Fitting a helical minibinder to a STAS domain

A surface of methionine, valine and alanine, bordered by amides and glutamates, poses two chemical problems at once. A binder must cover the nonpolar side chains closely enough to exclude water, while leaving the polar groups with partners of some kind. Here the surface belongs to a STAS domain-containing protein from Methanobrevibacter, and the binder is a 70-residue helical miniprotein.

Target sequence: MLINIGAEFGTHLETSEVAVELIDILNKIPKDDFIIDFKDVSFITMNFAQAYYNAKYQSEKRISEINISDEISVVMGAADEACNP

Starting binder: QNLTPAEQMYERNVRFLRALVERLRGSSVEARLVEVMDEFIRRGRGLSEEDLSRLYRAFSFRILEILRSQ

Modelled complex:
Amino acid sequence: MLINIGAEFGTHLETSEVAVELIDILNKIPKDDFIIDFKDVSFITMNFAQAYYNAKYQSEKRISEINISDEISVVMGAADEACNP
Amino acid sequence: QNLTPAEQMYERNVRFLRALVERLRGSSVEARLVEVMDEFIRRGRGLSEEDLSRLYRAFSFRILEILRSQ
């Protein structure tokens, strides 16, 4: 299932609460596999990125990401590494 | 493995900062990020959960400002 999170949550993902809400929504959908499309996301915070990967790795769903821009990929990549050794 | 909740939070925050610095190795902002990370490592050691959260939030704003400056 493909989800454009910029369309659903906005172009600026700023809080841990948004990250938790996103993953909670996925956990309630009766599908096993999700692709999170970041193409319309231009800004994230460290708080969002860390909460996102923490919640992702606790979820039973298979979650992947596409279209993470070079600008935000640094923060997203650091959070991924920190939450999943 | 017998870390308190505050120590676990501290270790996660340090792991993130090290990963961030590593990904920005060679960039124009690396030196400033290293200084910020080293300051957090010193000041964050031994803090309560509440004080550590407050400190990290302040550092998060400084780091975002640095990233936006490049």

All structures and changes in binding described here are computed predictions, with nothing measured at the bench. In the starting model, the binder meets the target through its first and third helices. Each trial makes one substitution in the running best and is compared with it.

The first trial is R23Y. In binder helix 1, Arg23 rests against target Gly77 and Ala78 and hydrogen bonds to the Gly77 backbone. The variant is a far poorer predicted binder. It has no reliable pose, so the loss of that polar contact is only a possible cause.

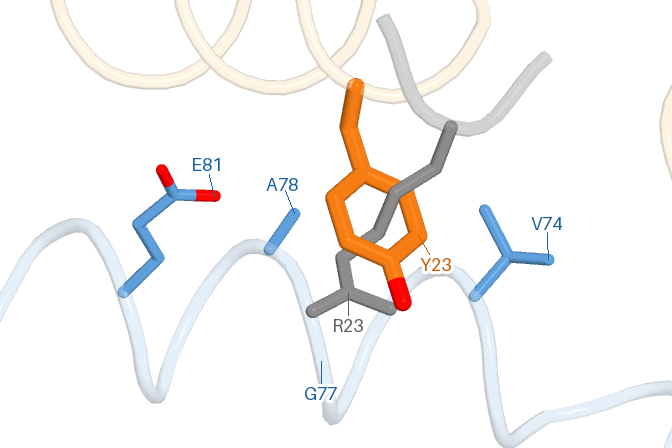
R23Y beside target Val74, Gly77, Ala78 and Glu81, with the old side chain in gray, the new in orange and target residues in blue. In every panel, a dashed line is a polar contact in that particular model; the text counts only contacts that most of the models share.

R23M replaces the same arginine over target Gly77 and Ala78 with a flexible, uncharged chain. Predicted affinity is lower, and the placement is again uncertain. Methionine keeps much of arginine's reach, which suggests that length alone is insufficient.

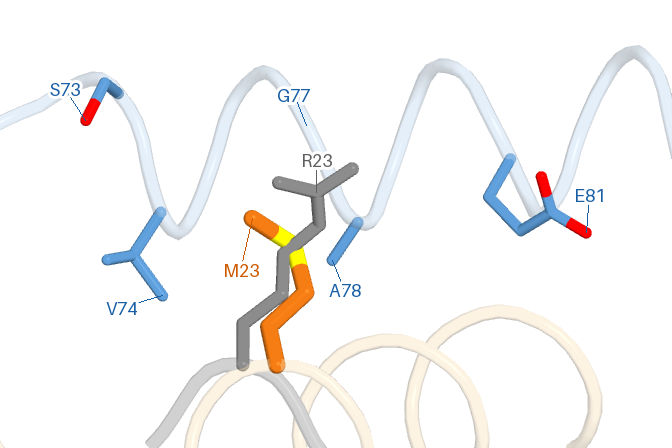
R23M near target Gly77, Ala78 and Glu81.

L24F enlarges binder Leu24, which touches target Val74. The modelled interface deteriorates sharply. The ring may be too bulky here, although there is no trustworthy pose to confirm it.

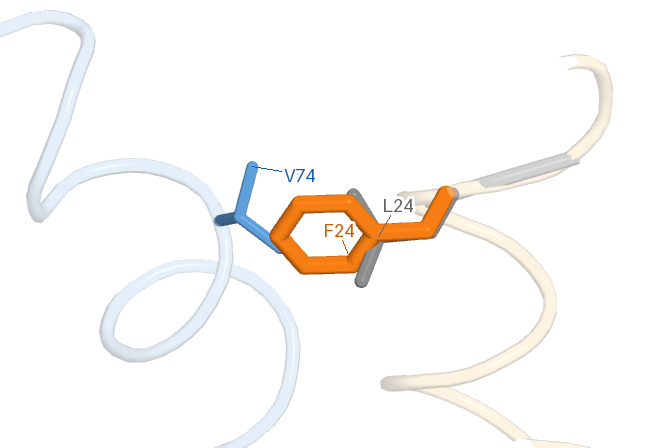
L24F and target Val74, with the variant overlaid on the earlier pose.

A19V adds two methyl groups to binder Ala19, which faces target Ala78 and Glu81 from helix 1. Predicted affinity is much higher, and this becomes the running best. Valine keeps both neighbors and probably fills the space over the small Ala78 more fully. Elsewhere, binder Leu17, Tyr56 and Ser60 gain contacts with target Met46, Asn47 and Thr45, respectively, while binder Phe16 leaves target Val75 and binder Arg23 loses its backbone hydrogen bond.

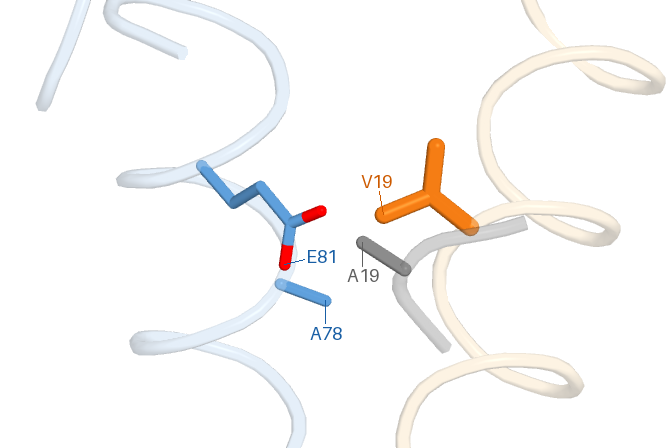
A19V with target Ala78 and Glu81.

R23V shortens binder Arg23, which now forms a salt bridge with target Glu81 while lying over Gly77 and Ala78. The result is a much poorer predicted binder, with no dependable pose. Valine's inability to pair with the carboxylate is a plausible reason.

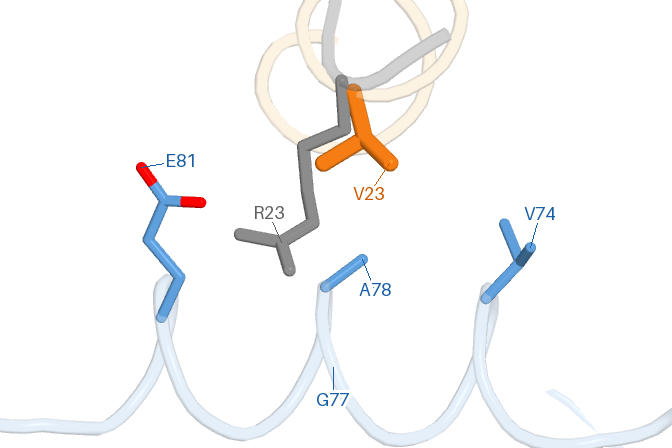
R23V near target Gly77, Ala78 and Glu81.

R23I exchanges that same salt-bridging arginine for isoleucine. Predicted affinity is far lower. Ile23 touches only target Ala78, and binder Leu64 loses target Glu71. Hydrocarbon alone seems a poor match for this partly charged spot.

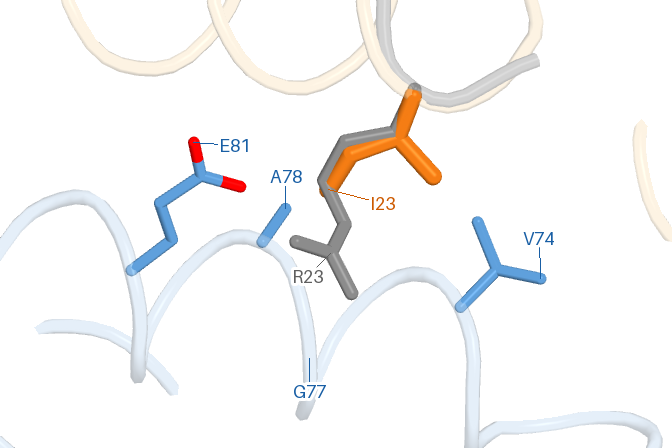
R23I alongside target Gly77, Ala78 and Glu81.

F16H changes binder Phe16, a helix 1 ring seated among target Met46, Gln50, Ala78 and Ala79. The modelled interface deteriorates greatly. His16 loses those neighbors and only grazes target Gly77, suggesting that this design relies on the nonpolar ring to hold its position.

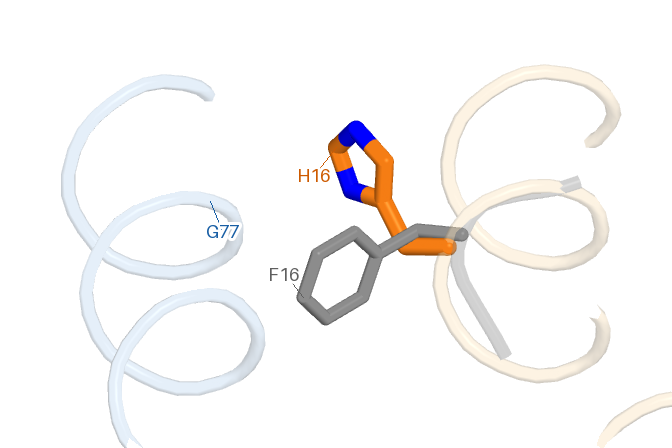
F16H and target Gly77, with the old binder overlaid on the new pose.

In helix 3, L67M alters binder Leu67, which leans on target Val74. This gives a poorer predicted binder. Met67 reaches both Val74 and Val75, but among other shifts, binder Ser60 loses target Thr45 and its hydrogen bond to the Met46 backbone, and binder Phe61 loses target Phe43. Those losses may outweigh the gains.

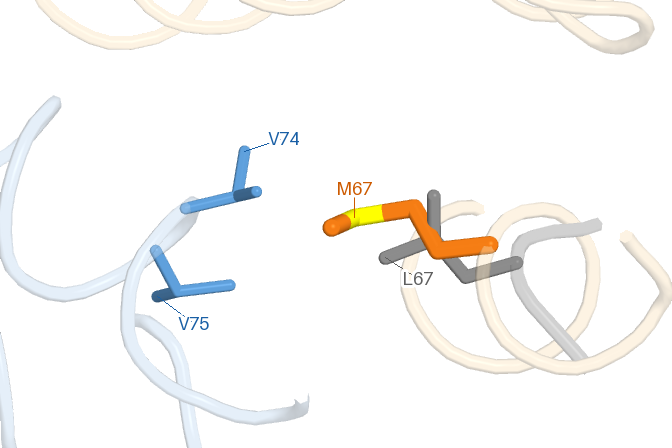
L67M with target Val74 and Val75, the old binder superimposed on the new pose.

F16W puts a larger ring where binder Phe16 meets target Met46, Gln50, Ala78 and Ala79. Predicted affinity is much lower. Tryptophan keeps all these neighbors and adds target Val75, so the contacts do not explain the result. The indole may simply be a strained fit.

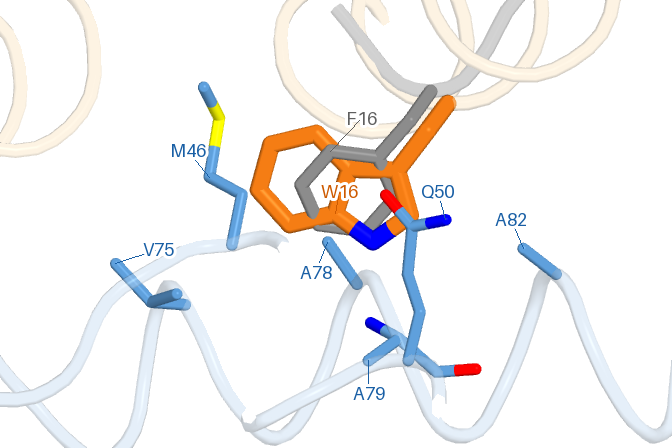
F16W among target Met46, Gln50, Val75, Ala78 and Ala79.

F59I trims binder Phe59, a helix 3 residue that just brushes target Met46. The modelled interface improves, and F59I joins A19V in the running best. Ile59 makes no consistent target contact in this model, so the benefit is probably indirect. Binder Asn13 gains a hydrogen bond to target Gln50, and binder Phe16 and Val19 reach target Ala82, although the contacts gained with A19V lapse.

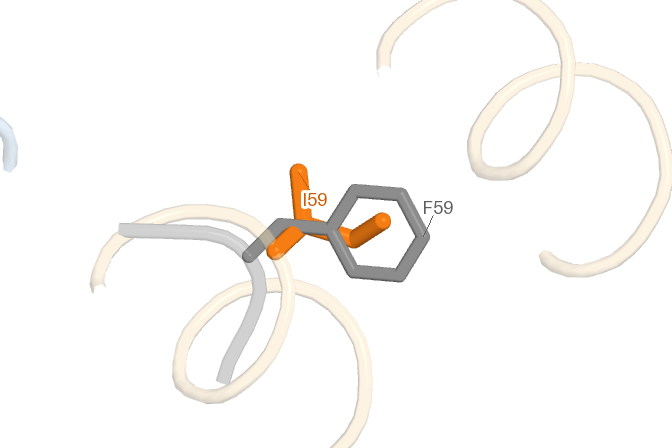
F59I, with the old binder overlaid on the new pose and no target residue near enough to draw.

Y56D places a short acid in helix 3, where binder Tyr56 lies against target Met46 and Gln50 and hydrogen bonds to the latter. The variant is a far better predicted binder and becomes the running best. Asp56 nestles against target Thr45, Met46 and Asn47, hydrogen bonding to Thr45 and Asn47 and to the backbone of Met46 and Asn47. A target helix begins here, and the exposed backbone NH groups at a helix start are natural partners for a carboxylate, which likely explains the gain. Binder Met9 and Asn13 also engage target Asn47.

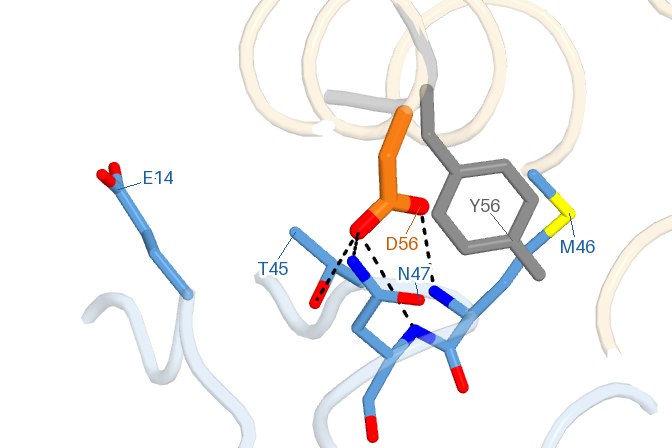
Y56D with target Glu14, Thr45, Met46 and Asn47, the old binder superimposed on the new pose.

F16H is now tried in this background, where binder Phe16 touches target Met46, Gln50, Val75, Ala78 and Ala79. Predicted affinity is about the same, and phenylalanine stays. This time histidine remains seated, hydrogen bonding to target Gln50 and the backbone of Val75 and Ala79. The intervening F59I/Y56D changes may steady the binder enough for polar bonds to replace some nonpolar packing.

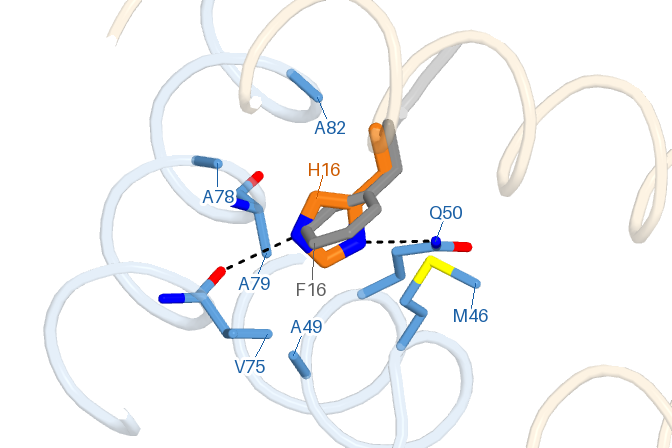
F16H among target Met46, Gln50, Val75, Ala78 and Ala79.

L24N puts an amide in place of binder Leu24, by now only skimming target Val74. The modelled interface holds steady, and leucine is retained. Asn24 makes equally faint contact. This position appears peripheral, though the earlier phenylalanine result suggests a limit on size.

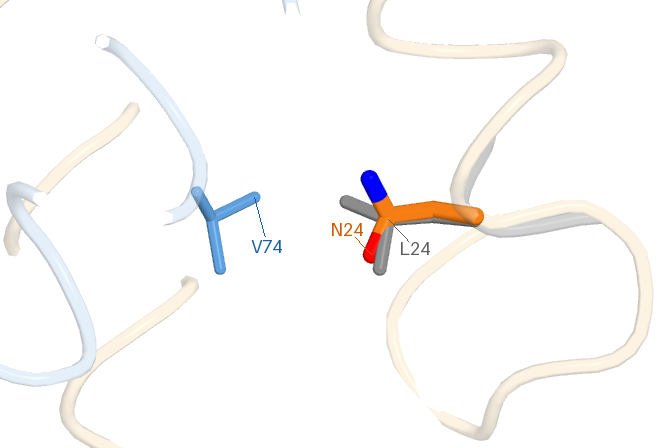
L24N beside target Val74.

R15M removes the charge of binder Arg15, a helix 1 residue in marginal contact with target Ala82. The variant is a comparable predicted binder and is not carried forward. Met15 hardly reaches Ala82 either, so probably neither side chain contributes much.

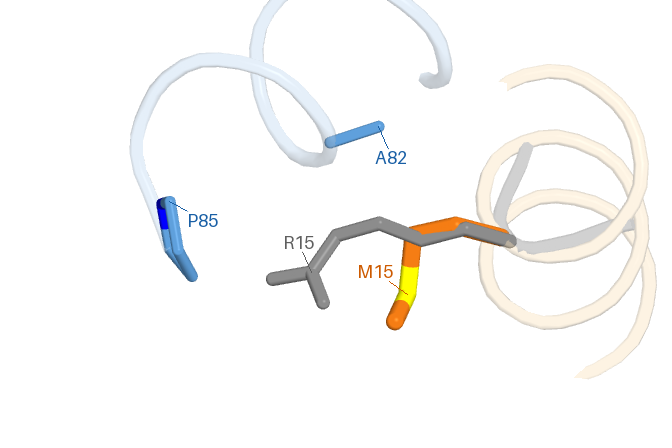
R15M near target Ala82 and Pro85.

F16Y adds a hydroxyl to binder Phe16 in its seat among target Met46, Gln50, Val75, Ala78 and Ala79. Predicted affinity is little changed, and the running best stands. Tyrosine preserves the packing and hydrogen bonds to the Val75 backbone, which may just repay the cost of taking its hydroxyl out of water.

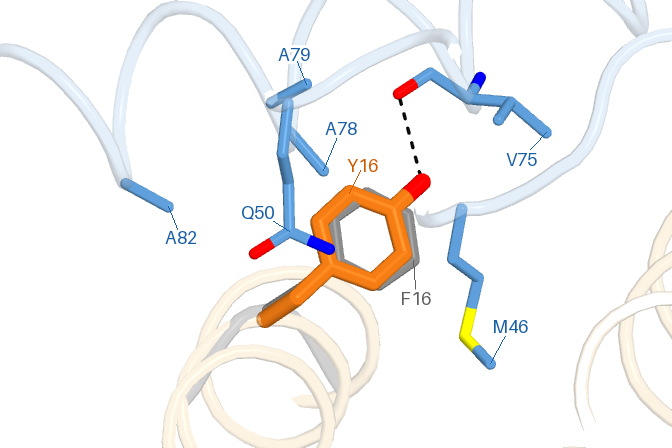
F16Y surrounded by target Met46, Gln50, Val75, Ala78 and Ala79.

L20K introduces a charge in helix 1, where binder Leu20 covers target Ala78. The modelled interface deteriorates severely. Lys20 contacts target Val74 instead, while binder Asp56 loses its hydrogen bond to target Thr45, and binder Ser60 and Ile63 lose packing contacts. A charge on this nonpolar patch probably disturbs the seating of both helices.

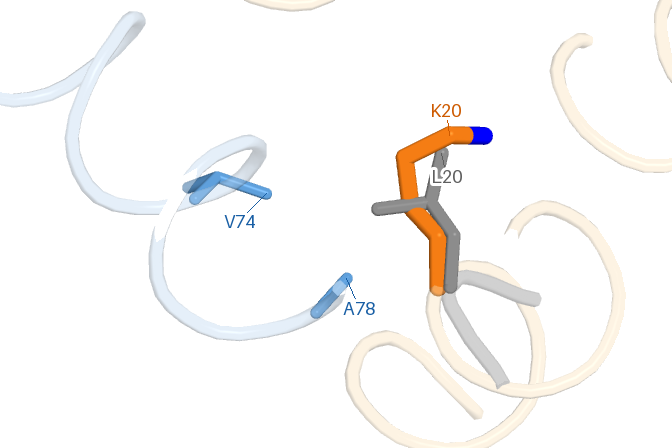
L20K with target Val74 and Ala78.

R23N substitutes a short amide for binder Arg23, which still covers target Gly77 and Ala78 and pairs with Glu81. Predicted affinity is essentially unchanged, and arginine stays. Asn23 gives up the packing but hydrogen bonds to Glu81. A polar partner may be what the earlier replacements failed to supply, although they were tested in designs that may have been less forgiving.

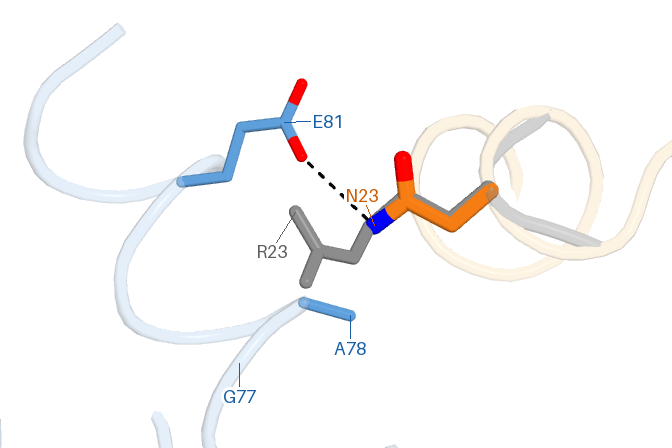
R23N near target Gly77, Ala78 and Glu81.

The best design overall is A19V/Y56D/F59I, a far better predicted binder than the start, with a confidently modelled interface.

Final binder: QNLTPAEQMYERNVRFLRVLVERLRGSSVEARLVEVMDEFIRRGRGLSEEDLSRLDRAISFRILEILRSQ

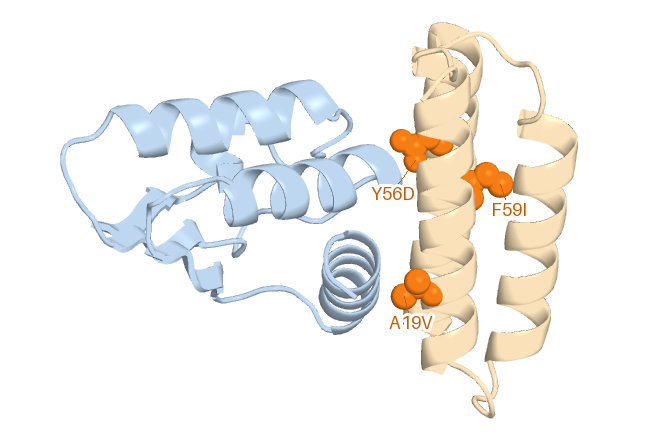
The final complex, with the target pale blue, the binder pale orange and side chains that differ from the start shown as orange spheres.

The predictions favor a binder that combines snug nonpolar packing with a well-placed polar anchor. On helix 1, that means a single aromatic ring at position 16 between target Met46 and Ala78, valine at 19, and a nonpolar residue such as leucine at 20. Binder position 23 does best with a polar group that can engage target Glu81, while Asn13 bonds to target Asn47 and Gln50. On helix 3, the models favor aspartate at 56 against target Thr45 to Asn47, isoleucine over phenylalanine at 59, and leucine over methionine at 67. Binder Ser60, Phe61 and Leu64 cover target Phe43, though none was varied.

Binder positions 15 and 24 appear to offer some freedom. The predictions disfavor tryptophan at 16, phenylalanine at 24, lysine at 20 and largely hydrophobic side chains at 23, and they tolerate histidine at 16 only in the design that already carries Asp56 and Ile59.